Side-chain changes in an antibody Fv directed at a UPAR/Ly6 domain

The binder covers a surface made mostly of β-strands on a UPAR/Ly6 domain-containing protein from muroid rodents. Leucine, valine, methionine and phenylalanine side chains form a hydrophobic patch there, accompanied by an arginine, several lysines and a loop with accessible backbone groups. All structures and binding outcomes here are computed predictions, not measurements.

Target sequence: MGLGNLPTLLQLSLCRVHALTCFKCARLNSERICEKEESCCKANPGEKCASLLVLEGGKVKFGVQRCANICFNGIVKNGNKTMKMNCCNDKSYCNSL

Starting Fv: VH: QVQLVQSGAEVKKPGSSVKVSCKASGGTYKDYLVSWVRQAPGQGLEYLGWIIPVFDFPKYNEKFKGRVTITADKSTSTAYMELSSLRSEDTAVYYCARYGFLSTPKDVGSYWGQGTMVTVSS VL: DVVMTQSPLSLPVTLGQPASISCRSSQSLVDSNGDAYLYWFQQRPGQSPRRLIYKVSNRDSGVPDRFSGSGSGTDFTLKISRVEAEDVGVYYCMQFSHEPMTFGQGTKLEIK

Structure prediction before any mutation:
């Protein structure tokens, strides 16, 4: 991709910006298999693809995947409980677990 | 419309504990975060901790060194904050606040309880 | 802990004039996805706090459009384009980007 082609490629990329689509799962089990409401969601403007795992004693208890406006990346710990959250908007379905 | 109603004012002696409730009514059940914030007379706001009730996941401000416990009962839509080993400087209005977490803009709101005055005096 | 510093702490304003409140954080509030979890609250005299702005610039439902938020990194601003009598109160910024959540000291807005 040369500079002479950048406006065309960028123009096509901007014109083809698709609505962000994310995995949606109301409950992932300890094996990270979706047990409830497996689907996808179209993220509204300002939303990201979110995934969250809750661990206890270092073992996954459950997880959630969805479109979300308010989420953050990181790990939050309280005693033997851990919440790992990942939020992304760089590509559709980036919230895999 | 969600409304948060807190338990009534309390007068406590130093060294005792207080447990404040925060009941949500109205609105649709959603993933949400409930935070607890206090305000000493004439002072600003200070964060105590939060809980995400559907995940049963609390997190506390370390400055309270384990004096705070936050729980929730999803069946009654009620969150609780307990502060132990009370001191006179814990005299404050205690607020619960609820807002969306892992949510869409339509579900994002900030709902505050009316506040619960806790007075710690000997 | 992330320190949130507000300026000014006292803000007397003439009715109908603009007001601006600055909030500075001791660390960047921007996450790896470009979001900053910076909030603005209003506390009218004798009332509970009320959230005005979430994620830097988004107004909550029912918040008048004369309120706007802006900023990035460590520097954030709440603006009121035309101050009205009901705007009297204390304004707080709060960050949720880093544990623990921390508030600014508050800015008391008064009508001159």
């Amino acid at each position: 991709m040369g500079l002479g082609n950048l406006p065309t490629l960028l123009q096509l990329s901007l014109c083809r910006v698709h609505a962000l689509t994310c995995f949606k799962c109301a409950r992932l089990n300890s094996e990270r298999i979706c047990e409830k409401e497996e689907s996808c969601c179209k993220a509204n403007p300002g939303e990201k693809c979110a995934s969250l795992l809750v661990l206890e004693g270092g073992k996954v208890k459950f997880g959630v995947q969805r479109c979300a406006n308010i989420c953050f990346n990181g790990i939050v710990k309280n005693g033997n409980k851990t919440m790992k959250m990942n939020c992304c908007n760089d590509k559709s379905y980036c919230n895999s677990l | 419309q969600v409304q948060l109603v807190q338990s009534g004012a309390e007068v406590k002696k130093p060294g005792s504990s207080v447990k404040v409730s925060c009941k949500a009514s109205g609105g649709t059940y959603k993933d949400y975060l409930v935070s607890w914030v206090r305000q000493a007379p004439g002072q600003g706001l200070e964060y105590l901790g939060w809980i995400i009730p559907v995940f049963d996941f609390p997190k506390y401000n370390e400055k309270f060194k384990g004096r705070v416990t936050i729980t929730a009962d999803k069946s009654t839509s009620t969150a609780y904050m307990e502060l132990s080993s009370l001191r006179s400087e814990d005299t404050a209005v205690y607020y619960c606040a609820r807002y969306g977490f892992l949510s869409t803009p339509k579900d994002v709101g900030s709902y505050w309880g009316q506040g619960t005055m806790v007075t710690v005096s000997s | 802990d992330v320190v949130m510093t507000q300026s000014p702490l006292s803000l007397p304003v003439t009715l109908g004039q603009p007001a601006s409140i600055s909030c500075r954080s001791s660390q960047s509030l921007v996450d790896s996805n470009g979001d900053a979890y910076l909030y603005w609250f209003q506390q009218r005299p004798g009332q509970s706090p009320r959230r005005l702005i979430y994620k830097v610039s988004n107004r909550d439902s029912g918040v008048p459009d004369r309120f706007s938020g802006s900023g990035s990194g460590t520097d954030f601003t709440l603006k009121i384009s035309r101050v009205e009598a009901e705007d009297v109160g204390v304004y707080y910024c709060m960050q949720f980007s880093h544990e623990p959540m921390t508030f600014g000291q508050g800015t008391k807005l008064e009508i001159k």

Numbering is sequential along each chain and follows no antibody scheme. Binder residues carry the label VH or VL, and unlabelled residues belong to the target. Each mutant is built on and compared with the template, the best design so far, which is initially the starting Fv.

In simulations of the complex, the mutant with VH p.Trp50Tyr, VH p.Phe101Trp and VL p.Lys55Asn binds far less favorably than the template. In the template, VH Trp50 rests on Val76, VH Phe101 meets Phe72 and Met85, and VL Lys55 hydrogen-bonds to the Asn69 backbone. The mutant cannot be placed reliably, so crowding by the larger ring at VH 101 is only one possible cause.

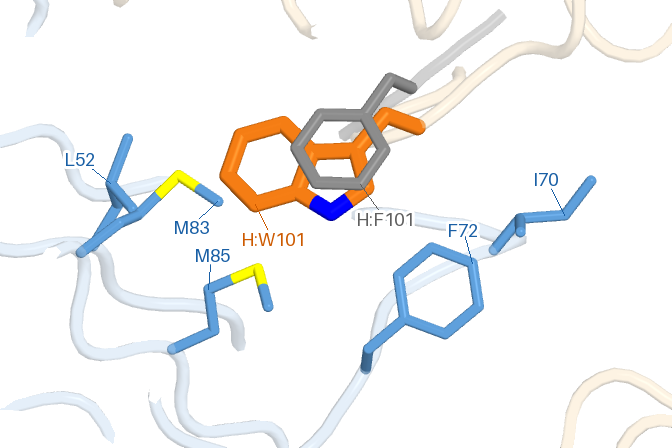
VH p.Phe101Trp is shown near Phe72 and Met85, with the old side chain gray, the new one orange and target residues blue. In every panel, a dashed line is a polar contact in that particular model; the description keeps to bonds found in a majority of the models.

If VH p.Phe101Tyr and VH p.Pro105Asn are applied, binding is predicted to fall sharply. The first adds a hydroxyl to a ring with nonpolar neighbors, and the second removes a proline that lies against Glu47. No dependable complex emerges, but burying a polar group or loosening CDR-H3 could each be costly.

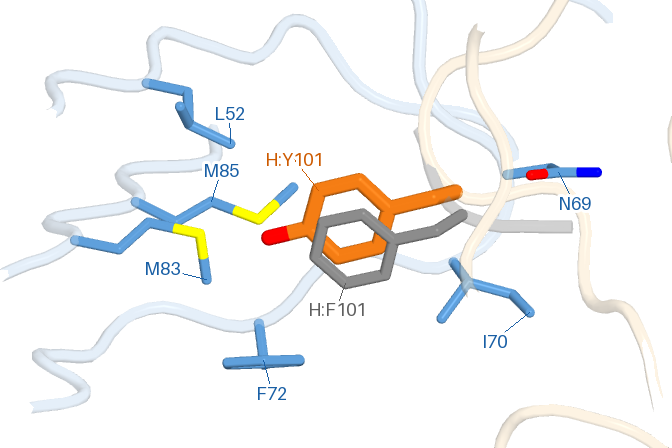
VH p.Phe101Tyr is shown with Leu52, Phe72, Met83 and Met85.

In the model, VH p.Pro58Leu with VL p.Asp35Asn renders the binder much less sticky toward the target. The backbone of VH Pro58 originally bonds to Asn78, and VL Asp35 forms a salt bridge with Lys48. The new contacts are uncertain, although a neutral asparagine cannot reproduce that charge pairing.

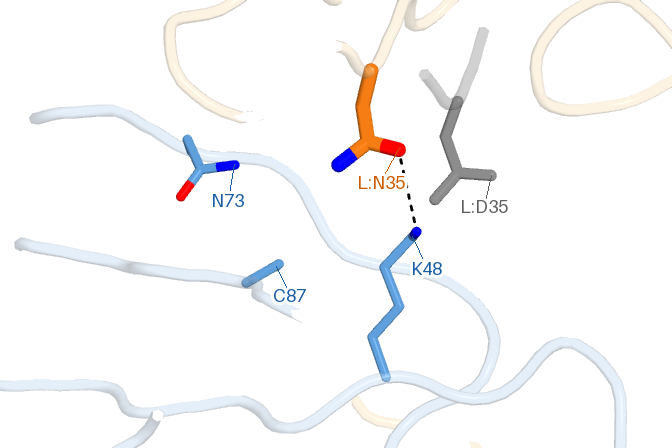
VL p.Asp35Asn is shown with Lys48, Asn73 and Cys87.

Set against the template, the mutant with VH p.Ser103Phe and VH p.Thr104Asn has far inferior predicted binding. VH Ser103 pairs backbone to backbone with Asn69, while VH Thr104 only grazes Glu47. Such a close main-chain approach may leave no room for a phenyl ring, though the mutant gives no trustworthy structure to confirm this.

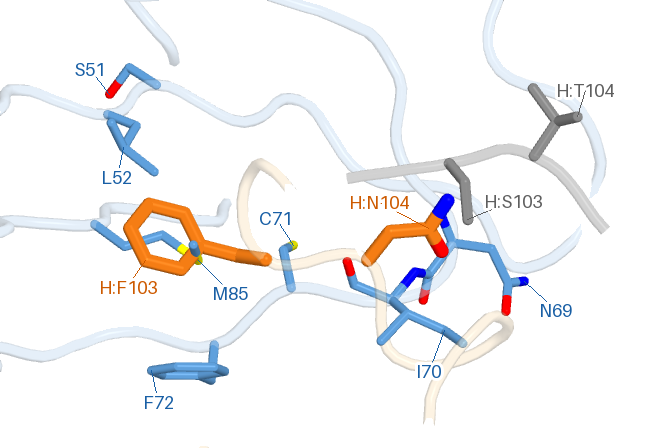
VH p.Ser103Phe and VH p.Thr104Asn are overlaid on the template's pose near Asn69, Ile70 and Phe72.

The predicted effect of VH p.Asp31Tyr with VH p.Ser103Ala is stronger binding. VH Tyr31 trades a salt bridge to Arg66 for close contact with both Val64 and Arg66. VH Ala103 keeps the backbone bond to Asn69, adds one to Ile70 and nestles against that residue. Elsewhere, VL Lys55 gains contact with Ile70, while Lys48 loses its bonds to VL Asp31 and VL Tyr37. Better nonpolar fit plausibly outweighs the polar losses, though neither change is tested alone here. Both are carried forward in the new template.

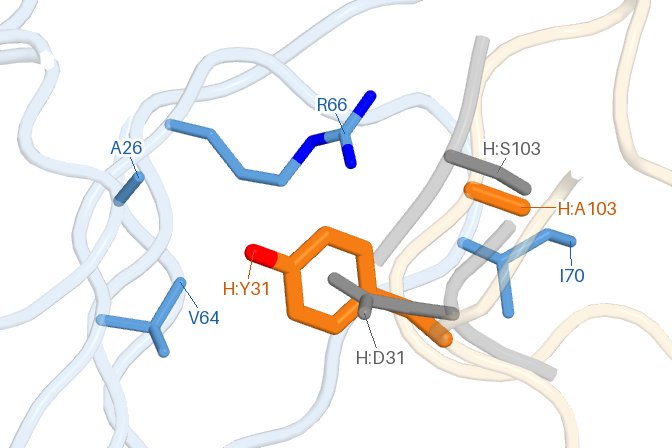
VH p.Ser103Ala and VH p.Asp31Tyr are shown with Ala26, Val64, Arg66 and Ile70.

Computationally, the mutant carrying VH p.Asp56Ser, VH p.Leu102Asn and VL p.Lys55Arg binds very unfavorably compared with this template. It removes the charge that pairs VH Asp56 with Lys81, puts an amide where VH Leu102 lies against Arg66 and Cys71, and enlarges the VL residue beside Asn69 and Ile70. Its binding mode is unresolved, and any of the three could contribute.

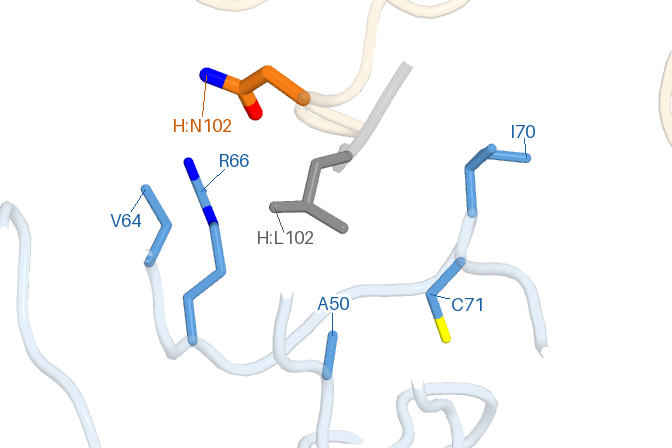
VH p.Leu102Asn is overlaid on the template's pose near Ala50, Arg66 and Cys71.

In simulations, the mutant with VH p.Val54Ile and VH p.Phe57Val binds far less favorably than the template. VH Ile54 reaches Phe62 more fully than valine does. However, VH Phe57 spans Val76 to Asn78 and Lys81 to Met83, and its replacement retains only Asn78. VH Phe55 leaves Leu52 for the vacated surface, suggesting that one ring cannot cover the ground of two.

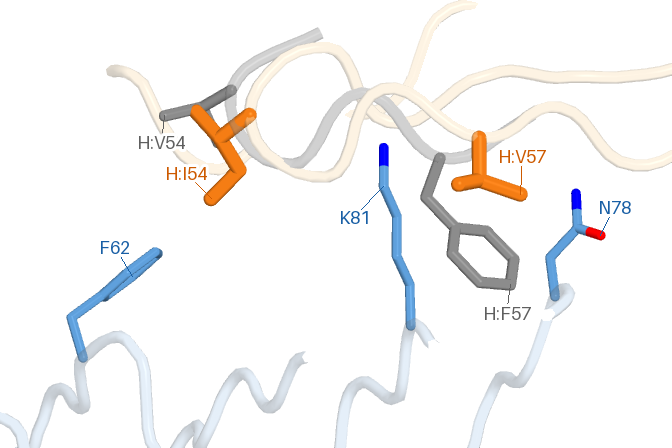
VH p.Phe57Val and VH p.Val54Ile are shown with Phe62, Asn78 and Lys81, with the template overlaid on the new pose.

If VH p.Ala103Arg and VL p.Phe96Leu are applied, binding is expected to drop steeply. In the template, VH Ala103 sits close against Ile70, whereas VL Phe96 only brushes Phe72. A long, charged arginine may disrupt the backbone pairing with Asn69 and Ile70, but the mutant's placement is too uncertain to tell.

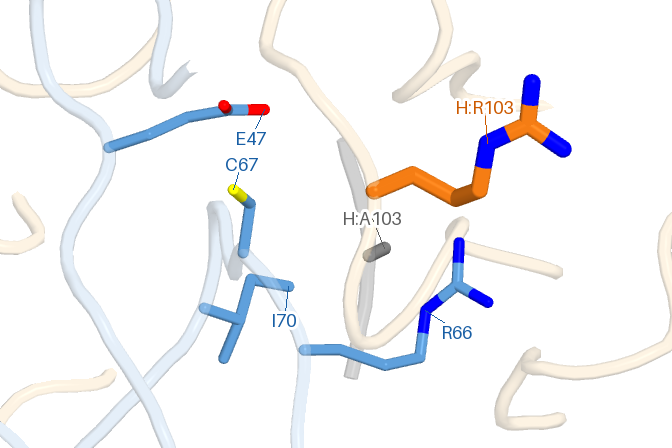
VH p.Ala103Arg is shown with Glu47, Arg66, Cys67 and Ile70.

Together, VH p.Tyr31Arg, VH p.Phe55Ser and VL p.Tyr54Arg leave the modelled binder much less attracted to the target. Three aromatic contacts are given up: VH Tyr31 on Val64 and Arg66, VH Phe55 on Leu52, Val54, Phe62 and Val64, and the framework residue VL Tyr54 on Ile70. Without a credible complex, lost hydrophobic cover and repulsion from Arg66 remain inferences.

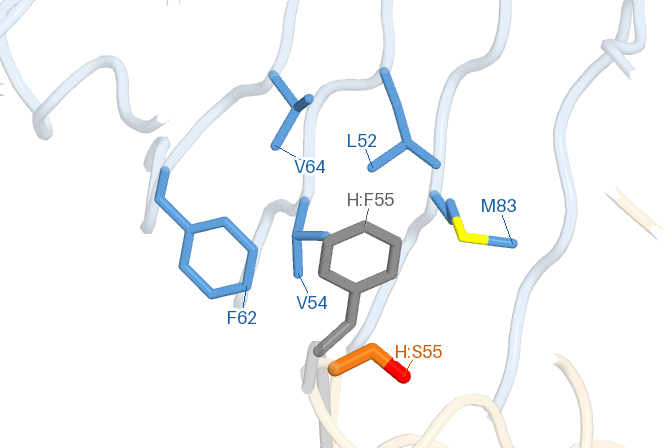
VH p.Phe55Ser is overlaid on the template's pose near Leu52, Val54, Phe62 and Val64.

Set against the template, the mutant with VH p.Tyr29Asp, VH p.Asp107Glu and VL p.Met101Ile has superior predicted binding. VH Asp107 scarcely reaches Arg66, whereas glutamate, one methylene longer, forms a salt bridge with it. Neither VH Asp29 nor VL Ile101 contacts the target consistently. The bridge is therefore the simplest explanation, although indirect effects of the other two cannot be excluded. All three changes enter the template.

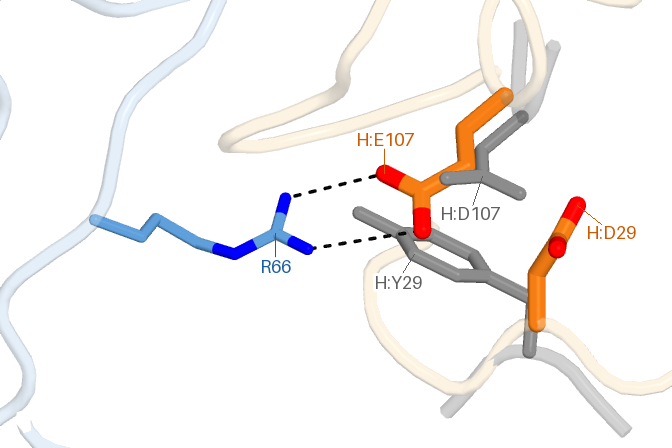
VH p.Asp107Glu and VH p.Tyr29Asp are shown with Arg66.

The expected effect of VL p.Lys55Arg with VL p.Phe96Val is weaker binding. VL Arg55 keeps the bond to the Asn69 backbone and stays near the like-charged Lys48, but loses contact with Ile70. VL Val96 still meets Phe72, while the hydrogen bond from VL Ser32 to Asn73 disappears. Together these losses suggest a looser hold on the target loop.

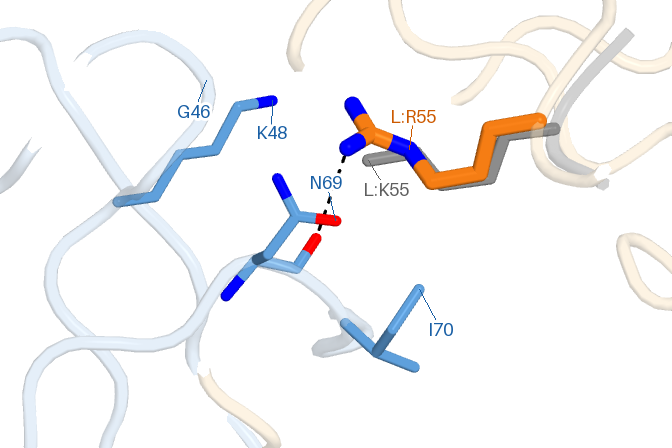
VL p.Lys55Arg is shown with Lys48, Asn69 and Ile70.

Computationally, the mutant carrying VH p.Tyr31Gln, VH p.Phe55Ile and VH p.Phe57Ile binds much less well than the template. VH Gln31 only skims Val64 and Arg66, VH Ile55 exchanges Leu52 and Val64 for Val54 and Met83, and VH Ile57 no longer reaches Lys77, Thr82 or Met83. Bonds from the CDR-H2 backbone to Asn78 and Lys81 also vanish. Hydrophobicity alone may not substitute for the breadth of a ring.

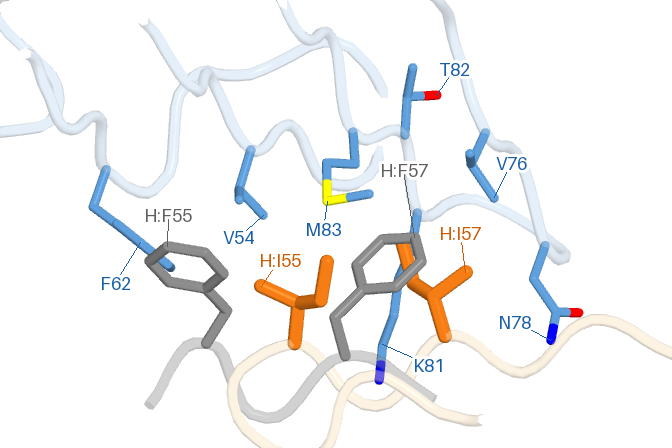
VH p.Phe57Ile and VH p.Phe55Ile are shown with Phe62, Val76, Lys81 and Met83.

In simulations, the mutant with VH p.Lys59Val and VH p.Phe101Ser binds far less favorably than the template. VH Lys59 lies along Val76 and bonds to the Lys77 backbone, and VH Phe101 sits among Leu52, Phe72, Met83 and Met85. No reliable arrangement is found, but the valine side chain cannot donate that bond, and serine probably leaves the hydrophobic site unfilled.

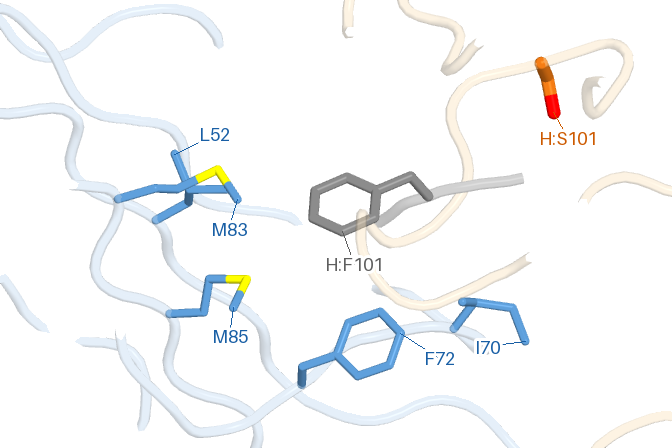
VH p.Phe101Ser is overlaid on the template's pose near Leu52, Phe72, Met83 and Met85.

If VH p.Tyr31Phe and VH p.Thr104Ile are applied, predicted binding goes down. VH Phe31 meets Val64 and Arg66 just as tyrosine does, and VH Ile104, like threonine, makes only glancing contact around Glu47 and Asn69. The contacts do not explain this decline.

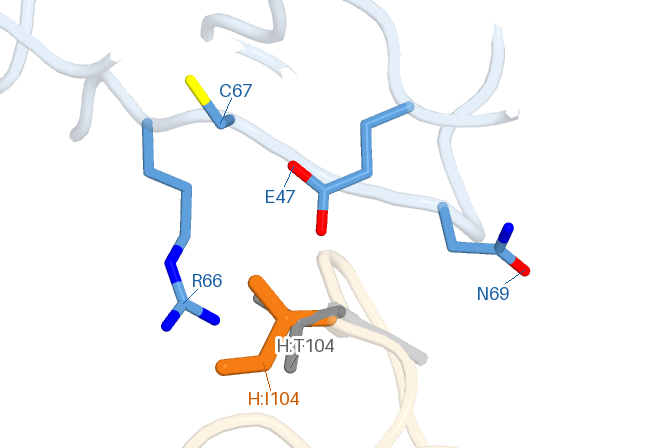
VH p.Thr104Ile is shown with Glu47, Arg66, Cys67 and Asn69.

In the model, VH p.Pro58Glu, VH p.Ala103Ser and VH p.Glu107Asp leave the binder about as sticky as the template. VH Glu58 keeps the backbone bond to Asn78, adds a side-chain bond to it and takes over the Lys81 salt bridge from VH Asp56. VH Ser103 retains its backbone pairing but not the snug fit against Ile70, and VH Asp107 falls short of Arg66. Gains and losses may cancel, and the template is retained.

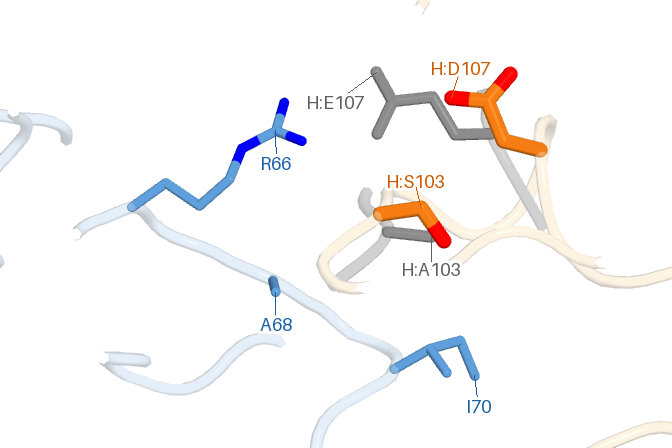
VH p.Ala103Ser and VH p.Glu107Asp are shown with Arg66, Ala68 and Ile70.

Set against the template, the mutant with VH p.Asp29Ser, VH p.Tyr31Asp and VH p.Ala103Ser has far inferior predicted binding. VH Asp31 regains its salt bridge to Arg66, but the contact with Val64 is lost, as is the bridge from VH Glu107, perhaps because the two acids compete. VH Ser103 again keeps only its backbone bonds, and VH Ser29 makes no lasting contact. Since serine at VH 103 also occurs in the preceding, neutral mutant, the missing tyrosine is the likelier cause.

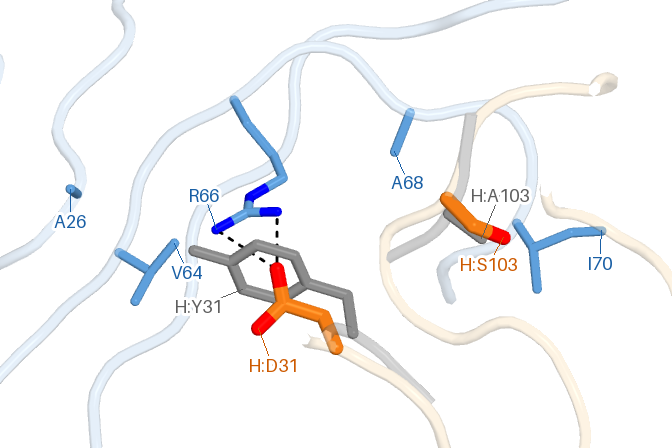
VH p.Ala103Ser and VH p.Tyr31Asp are shown with Val64, Arg66 and Ile70.

The predicted effect of VH p.Phe57Glu with VH p.Ala103Trp is much weaker binding. A carboxylate replaces the ring covering Val76 and Met83, and a bulky indole replaces the methyl group beside Ile70. The resulting complex is poorly defined, but the outcome agrees with the other mutants that remove this ring or put a large residue at VH 103.

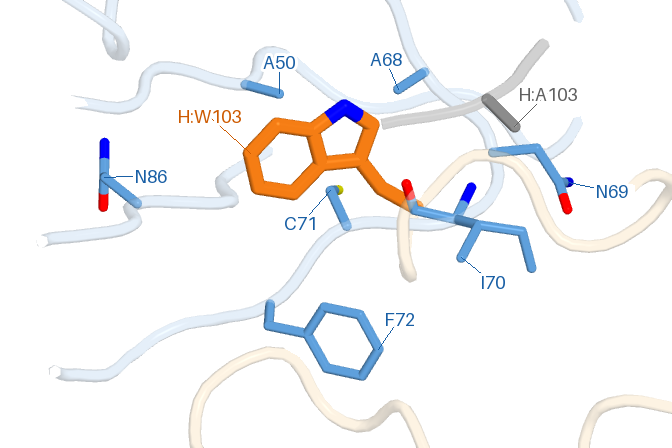
VH p.Ala103Trp is overlaid on the template's pose near Asn69, Ile70 and Phe72.

Computationally, the mutant carrying VH p.Leu102Val, VH p.Glu107Met and VL p.Asp35Glu binds very unfavorably compared with the template. VH Leu102 reaches Ala50, Leu52, Val64 and Arg66, a span the shorter valine may not match. Methionine cannot form the salt bridge to Arg66, and a longer acid at VL 35 may misalign with Lys48. The mutant's own contacts cannot be established, and these effects are not separable.

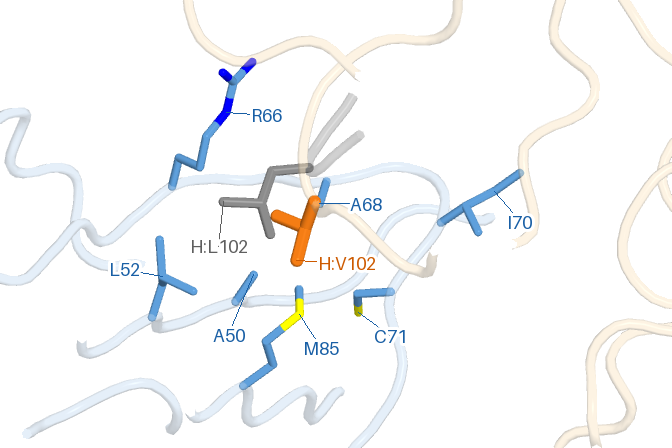
VH p.Leu102Val is shown with Ala50, Leu52, Arg66 and Ile70.

The best design overall carries VH p.Tyr29Asp, VH p.Asp31Tyr, VH p.Ser103Ala, VH p.Asp107Glu and VL p.Met101Ile. It is predicted to bind far better than the starting Fv, and its interface is modelled with confidence.

Final Fv: VH: QVQLVQSGAEVKKPGSSVKVSCKASGGTDKYYLVSWVRQAPGQGLEYLGWIIPVFDFPKYNEKFKGRVTITADKSTSTAYMELSSLRSEDTAVYYCARYGFLATPKEVGSYWGQGTMVTVSS VL: DVVMTQSPLSLPVTLGQPASISCRSSQSLVDSNGDAYLYWFQQRPGQSPRRLIYKVSNRDSGVPDRFSGSGSGTDFTLKISRVEAEDVGVYYCMQFSHEPITFGQGTKLEIK

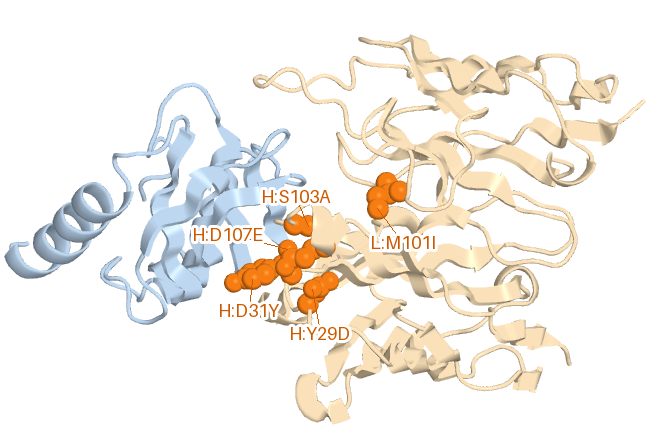
The final complex is shown with the target pale blue, the binder pale orange and side chains that differ from the start as orange spheres.

The predictions favor a binder that covers the hydrophobic strands with VH Phe55, VH Phe57, VH Phe101 and VH Leu102. They favor a small residue at VH 103, alanine in the best design, where the backbone pairs with Asn69 and Ile70. Arg66 appears best served by tyrosine at VH 31 together with a glutamate at VH 107 long enough to reach it. Acids at VH 56 and VL 35 meet Lys81 and Lys48, while VL Tyr37, VL Lys55 and VL Phe96 hold the loop around Ile70 and Phe72.

Because every mutant combines changes, these preferences are inferred. Within that limit, the predictions argue against replacing the central phenylalanines or leucine, even with similar residues, against bulk at VH 103, and against neutralizing the acids that face the target's basic side chains.